The target is a T9SS type A sorting domain-containing protein from the Bacteroidota/Chlorobiota group; such domains mark proteins for export by the type IX secretion system. The site is mostly beta strand, with adjoining loops, and the binder is a nanobody, numbered sequentially along its chain. All structures and binding effects here are computed, not measured.

Target sequence: MGEIPENYSIQQNYPNPFNPSTKFTFSLPEENKVVINVFNAMGELVKEIDKGILSHGYFEQDFEMGTESSGMYFCQVLCTNTISGRTKSLTIKMVLMK

Starting nanobody: QVQLVESGGGLVQPGGSLRLSCAASGFTISISAMGWYRQAPGKQRELVARFIIGGTAIYADSVKGRFTISGDNAKNTVYLQMNSLKPEDTAVYYCNAQDVDIFSSDDEYDYWGQGTQVTVSS

Folding the sequences together gives this model.
Amino acid sequence: MGEIPENYSIQQNYPNPFNPSTKFTFSLPEENKVVINVFNAMGELVKEIDKGILSHGYFEQDFEMGTESSGMYFCQVLCTNTISGRTKSLTIKMVLMK
Amino acid sequence: QVQLVESGGGLVQPGGSLRLSCAASGFTISISAMGWYRQAPGKQRELVARFIIGGTAIYADSVKGRFTISGDNAKNTVYLQMNSLKPEDTAVYYCNAQDVDIFSSDDEYDYWGQGTQVTVSS
């Protein structure tokens, strides 16, 4: 079967809480265009990372948020399947504690 | 209540052009969540063109260079300009809007129109 994930997934970031760096992993079962958005607790977008087109597989994303205030953040991995055009949202909650 | 209404389909000769419209009503959804699919008899529904996050458009390989998606945010309407039409473009064309929740991994909601027939025949 190879190393093709069966499902979209996202793992909690580690370390969490973090200061100011952390990382998480996510998986894609098919080719997707991927954008990673980070929102603060008020729902404001504070960081956007355009990953471009990623094949199927497992991915690790590093973050550094030294310019942001301590608090809760939502990290959203938006995946748009390049064949079907369908979008999947994978979200984790992260805590920055400076 | 979400409603999507397609229009602009019809019969056209090979090499011709058509412009499809899809107006969304009943909720506040960005045209960046909308797109076009098609289904020919006996085949699975397939992507034609859609907007994705960031406002970029993606296209099926079979239509690149011939079809263009565009939109009018003020009217909550997306368009599909179809040029250089071929017999294999014959299908029912469907408008889709997909709503995703930025705070949850599992809330994906689909809205589909009734479809508009496009027939390319000499």

Initially, the binder's CDR3 runs along target residues Arg86 to Thr91 and reaches Phe39 and Phe74. CDR2 meets Lys33, Leu78, Thr80 and Gly85, while framework residues Tyr37 and Leu47 cover the loop around the target's Ser84. Each design modifies the incumbent, the best design so far. Substitutions always refer to the binder, and the residues they touch belong to the target.

## Design 1

The substitutions are Ile52→Pro/Ser104→Thr/Ser105→Val/Glu108→Tyr. In CDR2, Ile52 packs against Lys33 and Thr80. In CDR3, Ser104 grazes Ser89 and Thr91, Ser105 hydrogen-bonds to the Thr91 backbone, and Glu108 pairs with Lys88.

The modelled interaction gets weaker, and no reliable pose emerges. Valine lacks serine's hydroxyl and tyrosine lacks glutamate's charge, so lost polar contacts may contribute.

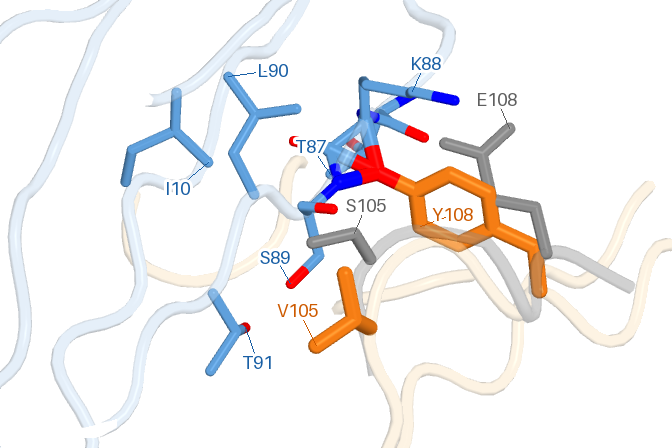
Glu108→Tyr and Ser105→Val near target Lys88 and Thr91, with old side chains gray, new ones orange and target residues blue. These views use one predicted model apiece and draw its polar contacts as dashes; the text follows the consensus of the predictions, so the two can differ.

## Design 2

Next comes Ile58→Phe/Gln98→Ser/Ser105→Gly/Asp110→Asn. Ile58 in CDR2 brushes Thr80, Asn81 and Gly85. Gln98 in CDR3 lies against Arg86 and Thr87, bonding to the latter's backbone. Ser105 bonds to Thr91, and Asp110 forms a salt bridge with Arg86.

This is expected to hurt badly, with the binder's placement left uncertain. Shortening residue 98 while neutralizing residue 110 probably loosens the hold around Arg86.

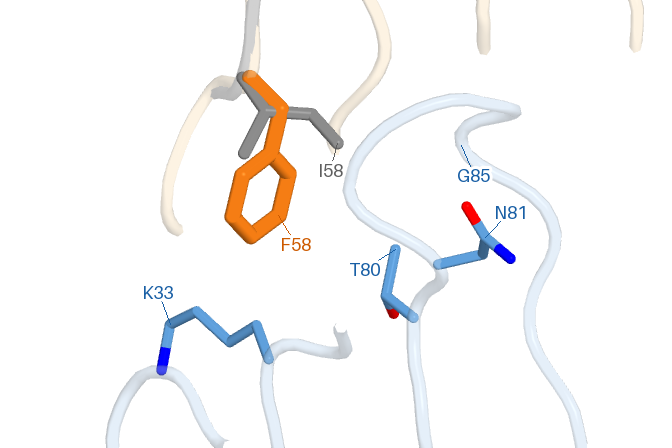
Ile58→Phe overlaid on the incumbent's pose, near target Lys33, Thr80, Asn81 and Gly85.

## Design 3

Ile52→Gly/Ile53→Val/Gln98→Pro/Ser104→Leu alters the CDR2 pair resting on Lys33, Thr80 and Leu78, the glutamine on Arg86 and Thr87, and the lightly engaged Ser104.

The modelled interaction becomes much weaker and has no convincing geometry. Glycine and valine remove packing surface, and proline cannot supply glutamine's side-chain hydrogen bonding; either could matter.

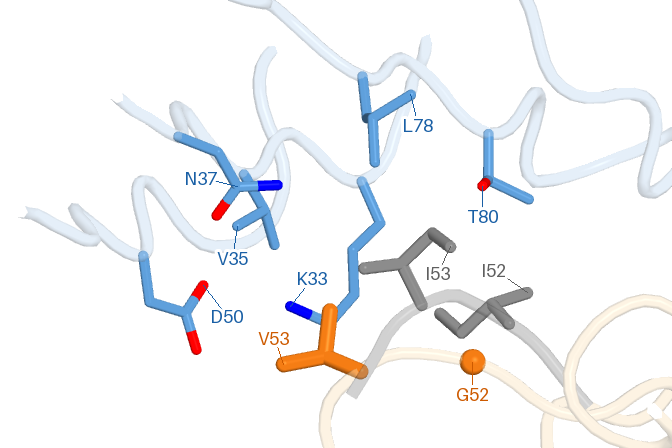
Ile53→Val and Ile52→Gly overlaid on the incumbent's pose, near target Lys33, Leu78 and Thr80.

## Design 4

Gln98→Thr/Ile102→Tyr stays within CDR3. Gln98 contacts Arg86 and Thr87, while Ile102 leans on Phe39 and bonds to Thr91 through its own backbone.

The pair is expected to hurt greatly, and the complex cannot be placed reliably. Threonine may be too short to reach the Thr87 backbone, or tyrosine too bulky beside Phe39.

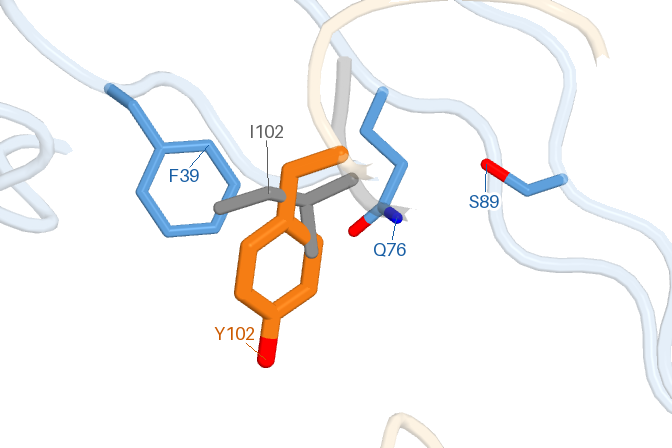
Ile102→Tyr with target Phe39, Gln76 and Ser89.

## Design 5

In Val100→Ile/Ile102→Thr, the outgoing CDR3 valine only skims Leu78, Thr87 and Ser89, and the isoleucine is the one against Phe39.

The modelled interaction is essentially unchanged, so the incumbent stays. Ile100 packs against Thr87. Thr102 keeps the Phe39 contact, with its backbone now bonding to Gln76 instead of Thr91. Threonine's branched shape may let it stand in for isoleucine.

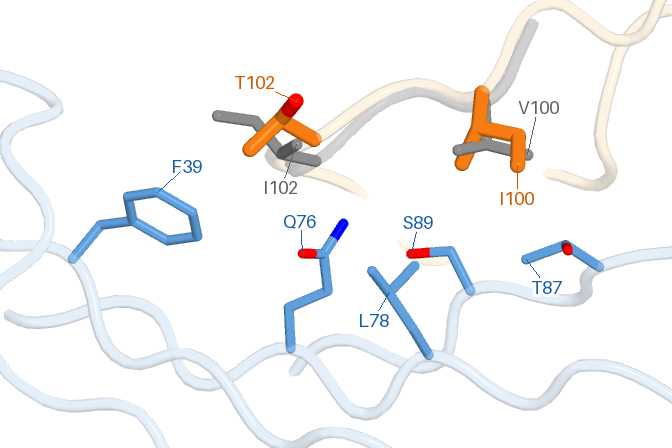
Ile102→Thr and Val100→Ile among target Phe39, Gln76, Thr87 and Ser89.

## Design 6

This design carries Arg50→Tyr/Val100→Ile/Phe103→Ile/Asp110→Glu. Arg50 in CDR2 rests on Gly85 and bonds to its backbone, despite the like charge of nearby Arg86. Val100 makes glancing contacts, Phe103 in CDR3 packs against Phe74, and Asp110 pairs with Arg86.

A much weaker modelled interaction results, without a dependable pose. Ile100 was tolerated in design 5, so suspicion falls on losing the arginine, losing the aromatic ring or lengthening the acid.

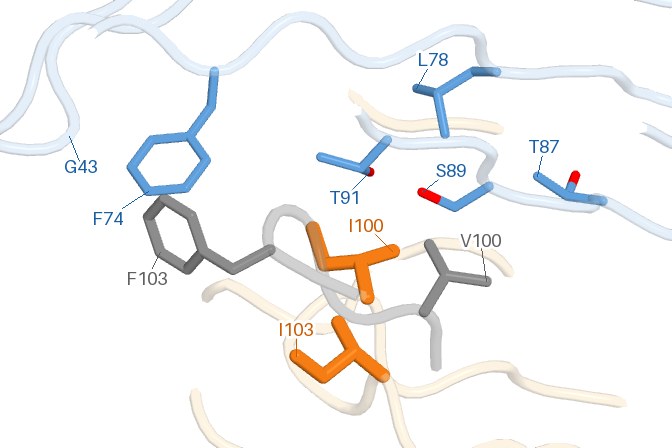
Phe103→Ile and Val100→Ile overlaid on the incumbent's pose, near target Phe74 and Thr87.

## Design 7

Ile52→Leu/Gln98→Thr changes the side chain on Lys33 and Thr80 along with the one on Arg86 and Thr87.

Together they are expected to hurt, and the docking is uncertain. Thr98 also appeared in design 4, which suggests that reach matters there, though leucine's different branching could contribute.

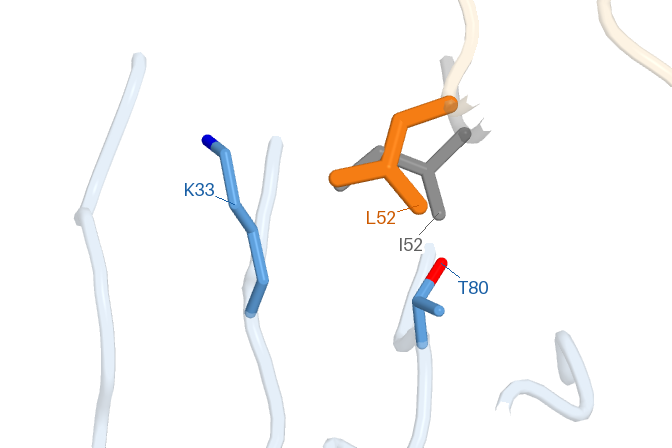
Ile52→Leu overlaid on the incumbent's pose, beside target Lys33 and Thr80.

## Design 8

The substitutions are Ala33→Val/Ile53→Phe. The binder's Ala33, in CDR1, has no persistent target contact, and Ile53 sits against Leu78.

The modelled interaction gets stronger, and this becomes the incumbent. Phe53 covers Thr87 as well as Leu78, while Val33 still makes no steady contact and Arg50 loses its hydrogen bond to Gly85. The ring's broader nonpolar surface is a likely explanation, although an indirect effect of valine remains possible.

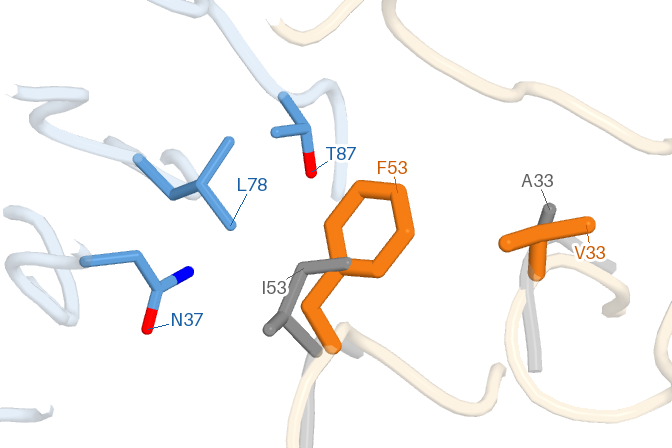
Ile53→Phe and Ala33→Val with target Asn37, Leu78 and Thr87.

## Design 9

Arg50→Thr/Ile52→Thr/Phe103→Thr/Ser105→Tyr replaces residues packed against Gly85, Lys33, Thr80 and Phe74, plus a serine now bonding to the backbones of Ser89 and Thr91.

The set is expected to hurt severely, and no trustworthy pose remains. The threonines probably offer too little packing surface, and tyrosine may not fit where serine meets the strand.

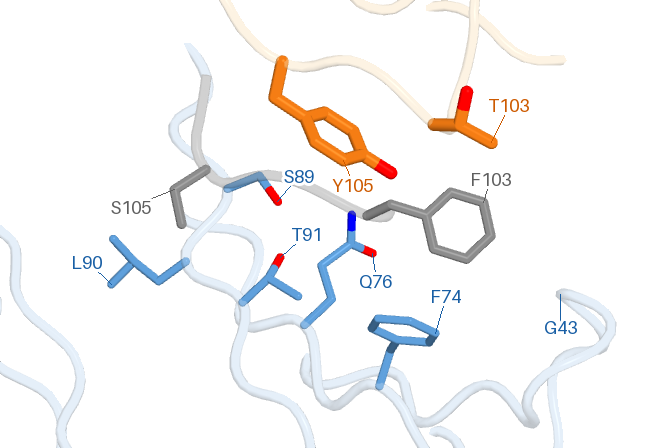
Ser105→Tyr and Phe103→Thr overlaid on the incumbent's pose, near target Phe74, Ser89 and Thr91.

## Design 10

With Arg50→Val/Asp101→Glu/Ser104→Asn/Asp110→Leu, the main contacts involved are Arg50 on Gly85 and Asp110 with Arg86. Asp101 and Ser104 only graze the area around Ser89 and Thr91.

The modelled interaction weakens and its geometry is unresolved. Valine removes a positive charge near Arg86, but any benefit may be outweighed by lost packing and leucine's inability to form a salt bridge.

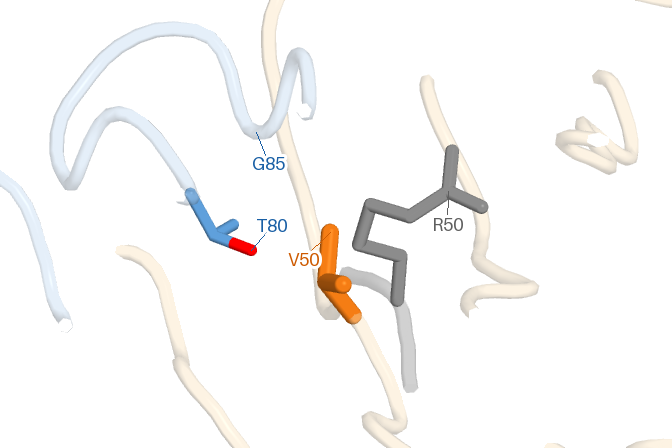
Arg50→Val beside target Thr80 and Gly85.

## Design 11

Arg50→His/Ile52→Leu/Gln98→Phe/Asp101→Asn revisits the contacts with Gly85, Lys33, Thr80, Arg86 and Thr87, and neutralizes a barely engaged aspartate.

The combination is expected to hurt a great deal, leaving no credible placement. Phenylalanine cannot reproduce glutamine's hydrogen bond, which is one plausible cause among several.

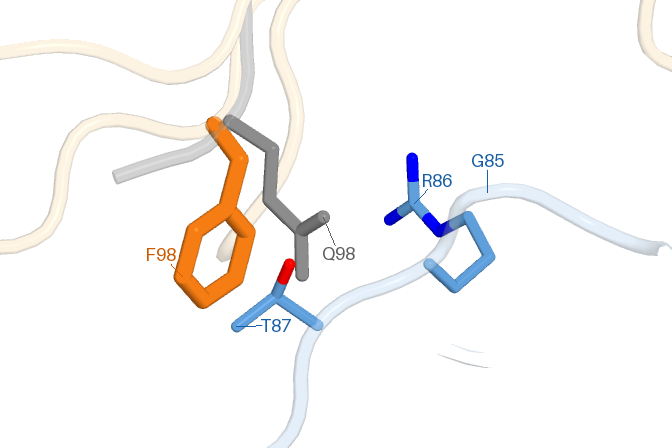
Gln98→Phe overlaid on the incumbent's pose, by target Gly85, Arg86 and Thr87.

## Design 12

Thr56→Asn/Asp107→Tyr changes two peripheral residues: Thr56 in CDR2 brushes Lys33, and Asp107 in CDR3 brushes Thr87.

The modelled interaction holds about level, and neither substitution is kept. Asn56 remains peripheral. Tyr107 packs against Arg86 and hydrogen-bonds to it and to the Thr87 backbone, but Ser105 loses its bond to Thr91. The gains and the loss may cancel.

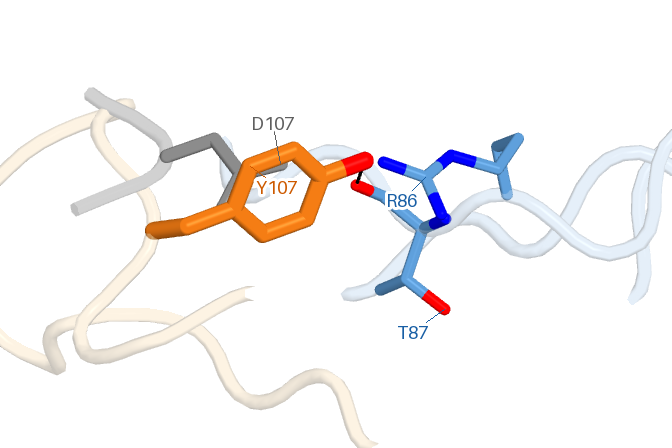
Asp107→Tyr with target Arg86 and Thr87.

## Design 13

Arg50→Lys/Ile52→Leu/Ile58→Phe/Phe103→Leu preserves each position's broad chemical class. Arg50 packs against Gly85, Ile52 against Lys33 and Thr80, and Phe103 against Phe74, while Ile58 lies loosely near Asn81.

The modelled interaction gets far weaker, with no settled pose. Matching charge or hydrophobicity is apparently not enough, so shape probably matters at one or more of these positions.

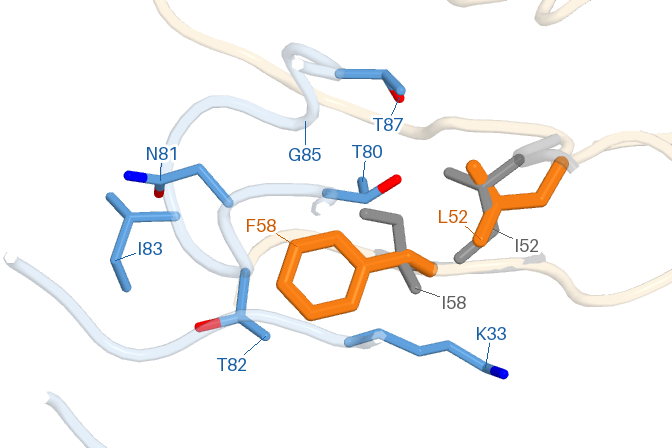
Ile52→Leu and Ile58→Phe overlaid on the incumbent's pose, near target Lys33, Thr80 and Asn81.

## Design 14

Asn96→Leu/Phe103→Leu affects a CDR3 asparagine that now only grazes Arg86, and the ring against Phe74.

These are expected to hurt substantially, and the binder's position becomes uncertain. Leucine may be a poor replacement for aromatic packing at 103, or a poor neighbor for charged Arg86 at 96.

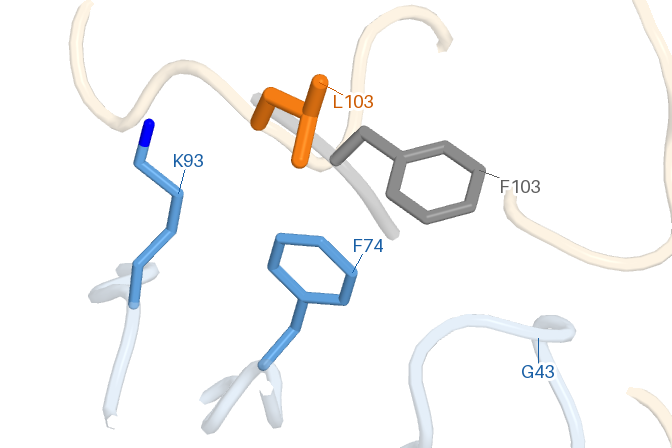
Phe103→Leu with target Gly43, Phe74 and Lys93.

## Design 15

Here the substitutions are Ile52→Arg/Phe53→Leu/Phe103→Trp/Ser104→Asp. The first three original residues cover Lys33 and Thr80, Leu78 and Thr87, and Phe74, respectively; Ser104 skims Ser89 and Thr91.

The modelled interaction weakens sharply and no reliable arrangement appears. Arg52 would put positive charge beside Lys33, Leu53 gives up a ring, and tryptophan may be oversized at 103.

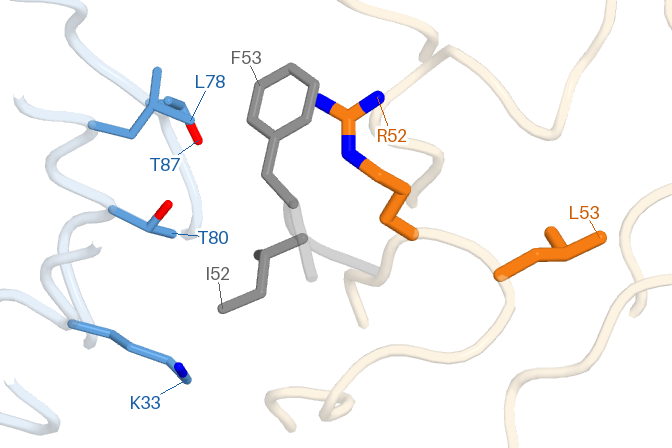
Ile52→Arg and Phe53→Leu overlaid on the incumbent's pose, near target Lys33, Leu78, Thr80 and Thr87.

## Design 16

In Gly55→Arg/Ala57→Thr/Ile58→Leu/Gln98→Glu, CDR2 residues Gly55 and Ala57 start without steady contacts. Ile58 brushes Thr80, Asn81 and Gly85, and Gln98 engages Arg86 and Thr87.

The set is expected to help, and it becomes the incumbent. Arg55 forms a salt bridge with Glu48, Thr57 grazes Lys33, and Leu58 packs against Lys33, Thr80 and Thr82. Glu98 keeps glutamine's contacts and adds a salt bridge to Arg86 and a further hydrogen bond to Thr87.

Elsewhere, Arg50 regains its Gly85 bond, Thr56 meets Val35 and Phe103 meets Gly43, while Ile52 leaves Lys33 and Val100 eases off Ser89. Complementary charges and added packing probably both contribute, but no substitution is isolated.

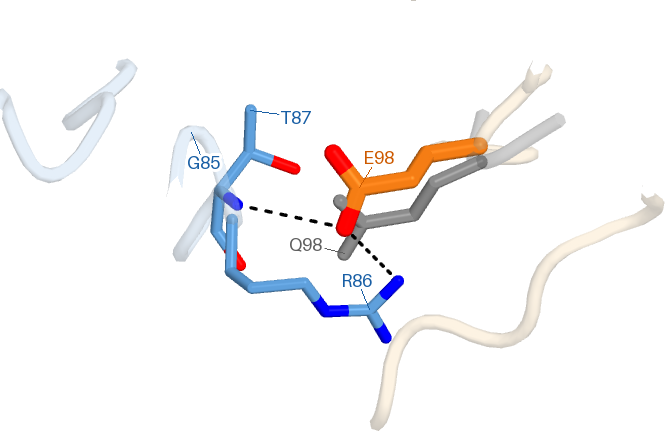
Gln98→Glu with target Gly85, Arg86 and Thr87.

## Design 17

Ile52→Asp/Arg55→Tyr/Ile102→Leu/Ser105→Thr changes the partners of Thr80, Glu48, Phe39 and the Thr91 backbone, in that order.

The modelled interaction is far weaker, with no dependable binding geometry. Tyrosine forfeits the Glu48 salt bridge, and aspartate puts a charge into a packing position, either of which could be costly.

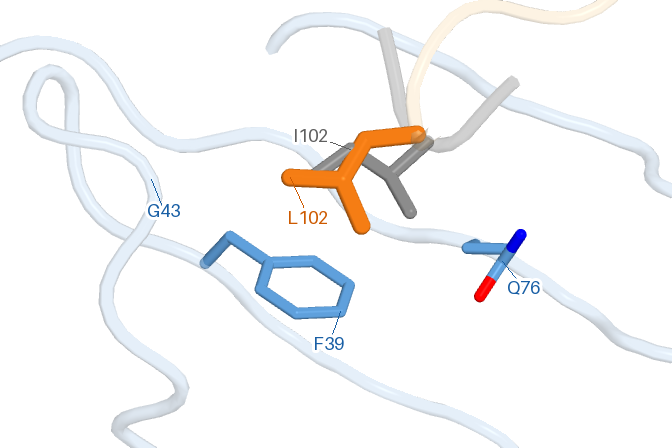
Ile102→Leu with target Phe39, Gly43 and Gln76.

## Design 18

Ile52→Tyr/Arg55→Ile/Glu98→Phe/Ser104→His replaces the isoleucine on Thr80, the residues paired with Glu48 and Arg86, and a serine whose backbone now bonds to Thr91.

This is expected to hurt heavily, and the pose is left undetermined. Exchanging both charged side chains for hydrophobic ones likely leaves Glu48 and Arg86 less well matched.

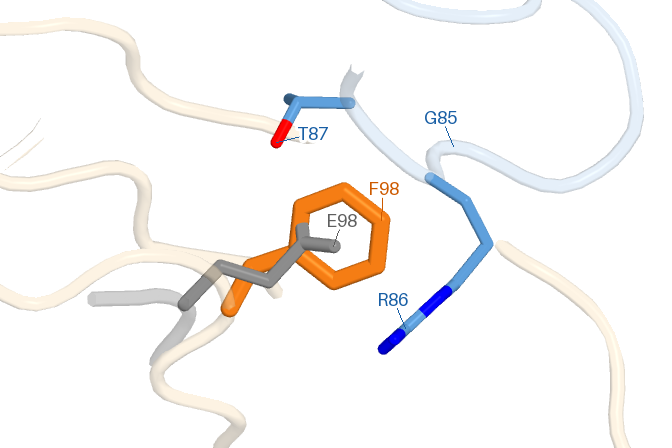
Glu98→Phe overlaid on the incumbent's pose, by target Gly85, Arg86 and Thr87.

## Design 19

The substitutions are Ile31→Met/Thr56→Ala/Val100→Phe/Tyr109→Glu. Ile31 in CDR1 and Tyr109 in CDR3 have no lasting target contacts. Thr56 packs against Lys33 and Val35, and Val100 skims Gln76, Leu78, Thr87 and Ser89.

The modelled interaction gets much stronger, making this the incumbent. Met31 reaches Phe39 and Phe100 packs against Thr87 and Ser89, while Ala56 touches only lightly and Glu109 makes no steady contact. Ile52 returns to Lys33 and Asn96 bonds to Arg86. Glu108 loses a bond to the Ser89 backbone, and Asp110 loses its packing against Arg86 but keeps the salt bridge. Filling loosely occupied space is a plausible reason for the gain, though the credit belongs to the set.

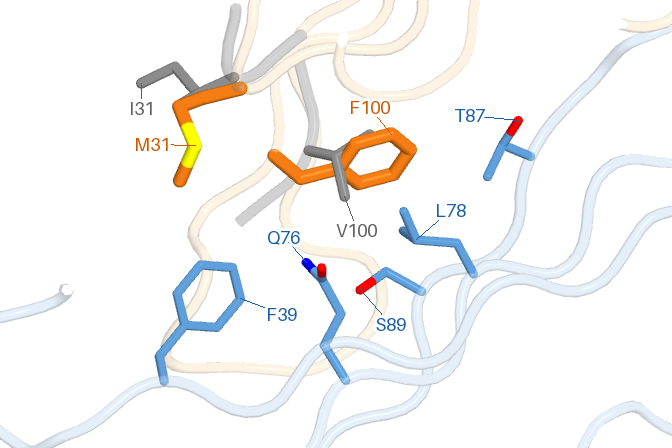
Val100→Phe and Ile31→Met among target Phe39, Leu78, Thr87 and Ser89.

## What the predictions favor

The best design overall is design 19, which also carries the substitutions from designs 8 and 16. Its modelled interaction is much stronger than the starting nanobody's, and its pose is predicted with confidence.

Final nanobody: QVQLVESGGGLVQPGGSLRLSCAASGFTISMSVMGWYRQAPGKQRELVARFIFGRATLYADSVKGRFTISGDNAKNTVYLQMNSLKPEDTAVYYCNAEDFDIFSSDDEEDYWGQGTQVTVSS

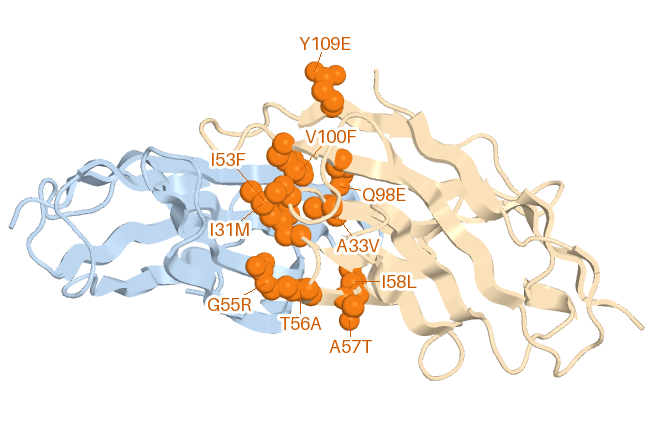
The whole final complex, with the target pale blue, the binder pale orange and side chains that differ from the start as orange spheres.

The predictions favor polar partners along the target's Ser84 to Thr91 stretch. Arg86 is met by the binder's acidic Glu98 and Asp110 and by Asn96, while Tyr37, Arg50, Glu98, Ser105 and Asp106 hydrogen-bond to the target backbone. Separately, a long basic side chain at binder position 55 suits the target's Glu48.

Around these, the models favor nonpolar packing. In the final binder, Phe53 lies on Gln76 and Leu78, Phe100 on Thr87 and Ser89, and Phe103 on Gly43 and Phe74. Met31 and Ile102 share Phe39, Val33 now meets Thr87, Ile52 covers Lys33 and Thr80, and Leu58 reaches Thr82.

The predictions argue against short or hydrophobic residues at binder position 98, and against replacing Arg50, Ile52, Phe103, Ser105 or Asp110. Every design that changed one of those five fared worse, even with conservative replacements, although always alongside other substitutions. The more promising approach in these models is to keep those anchors and add complementary charge or packing where the binder makes only loose contact.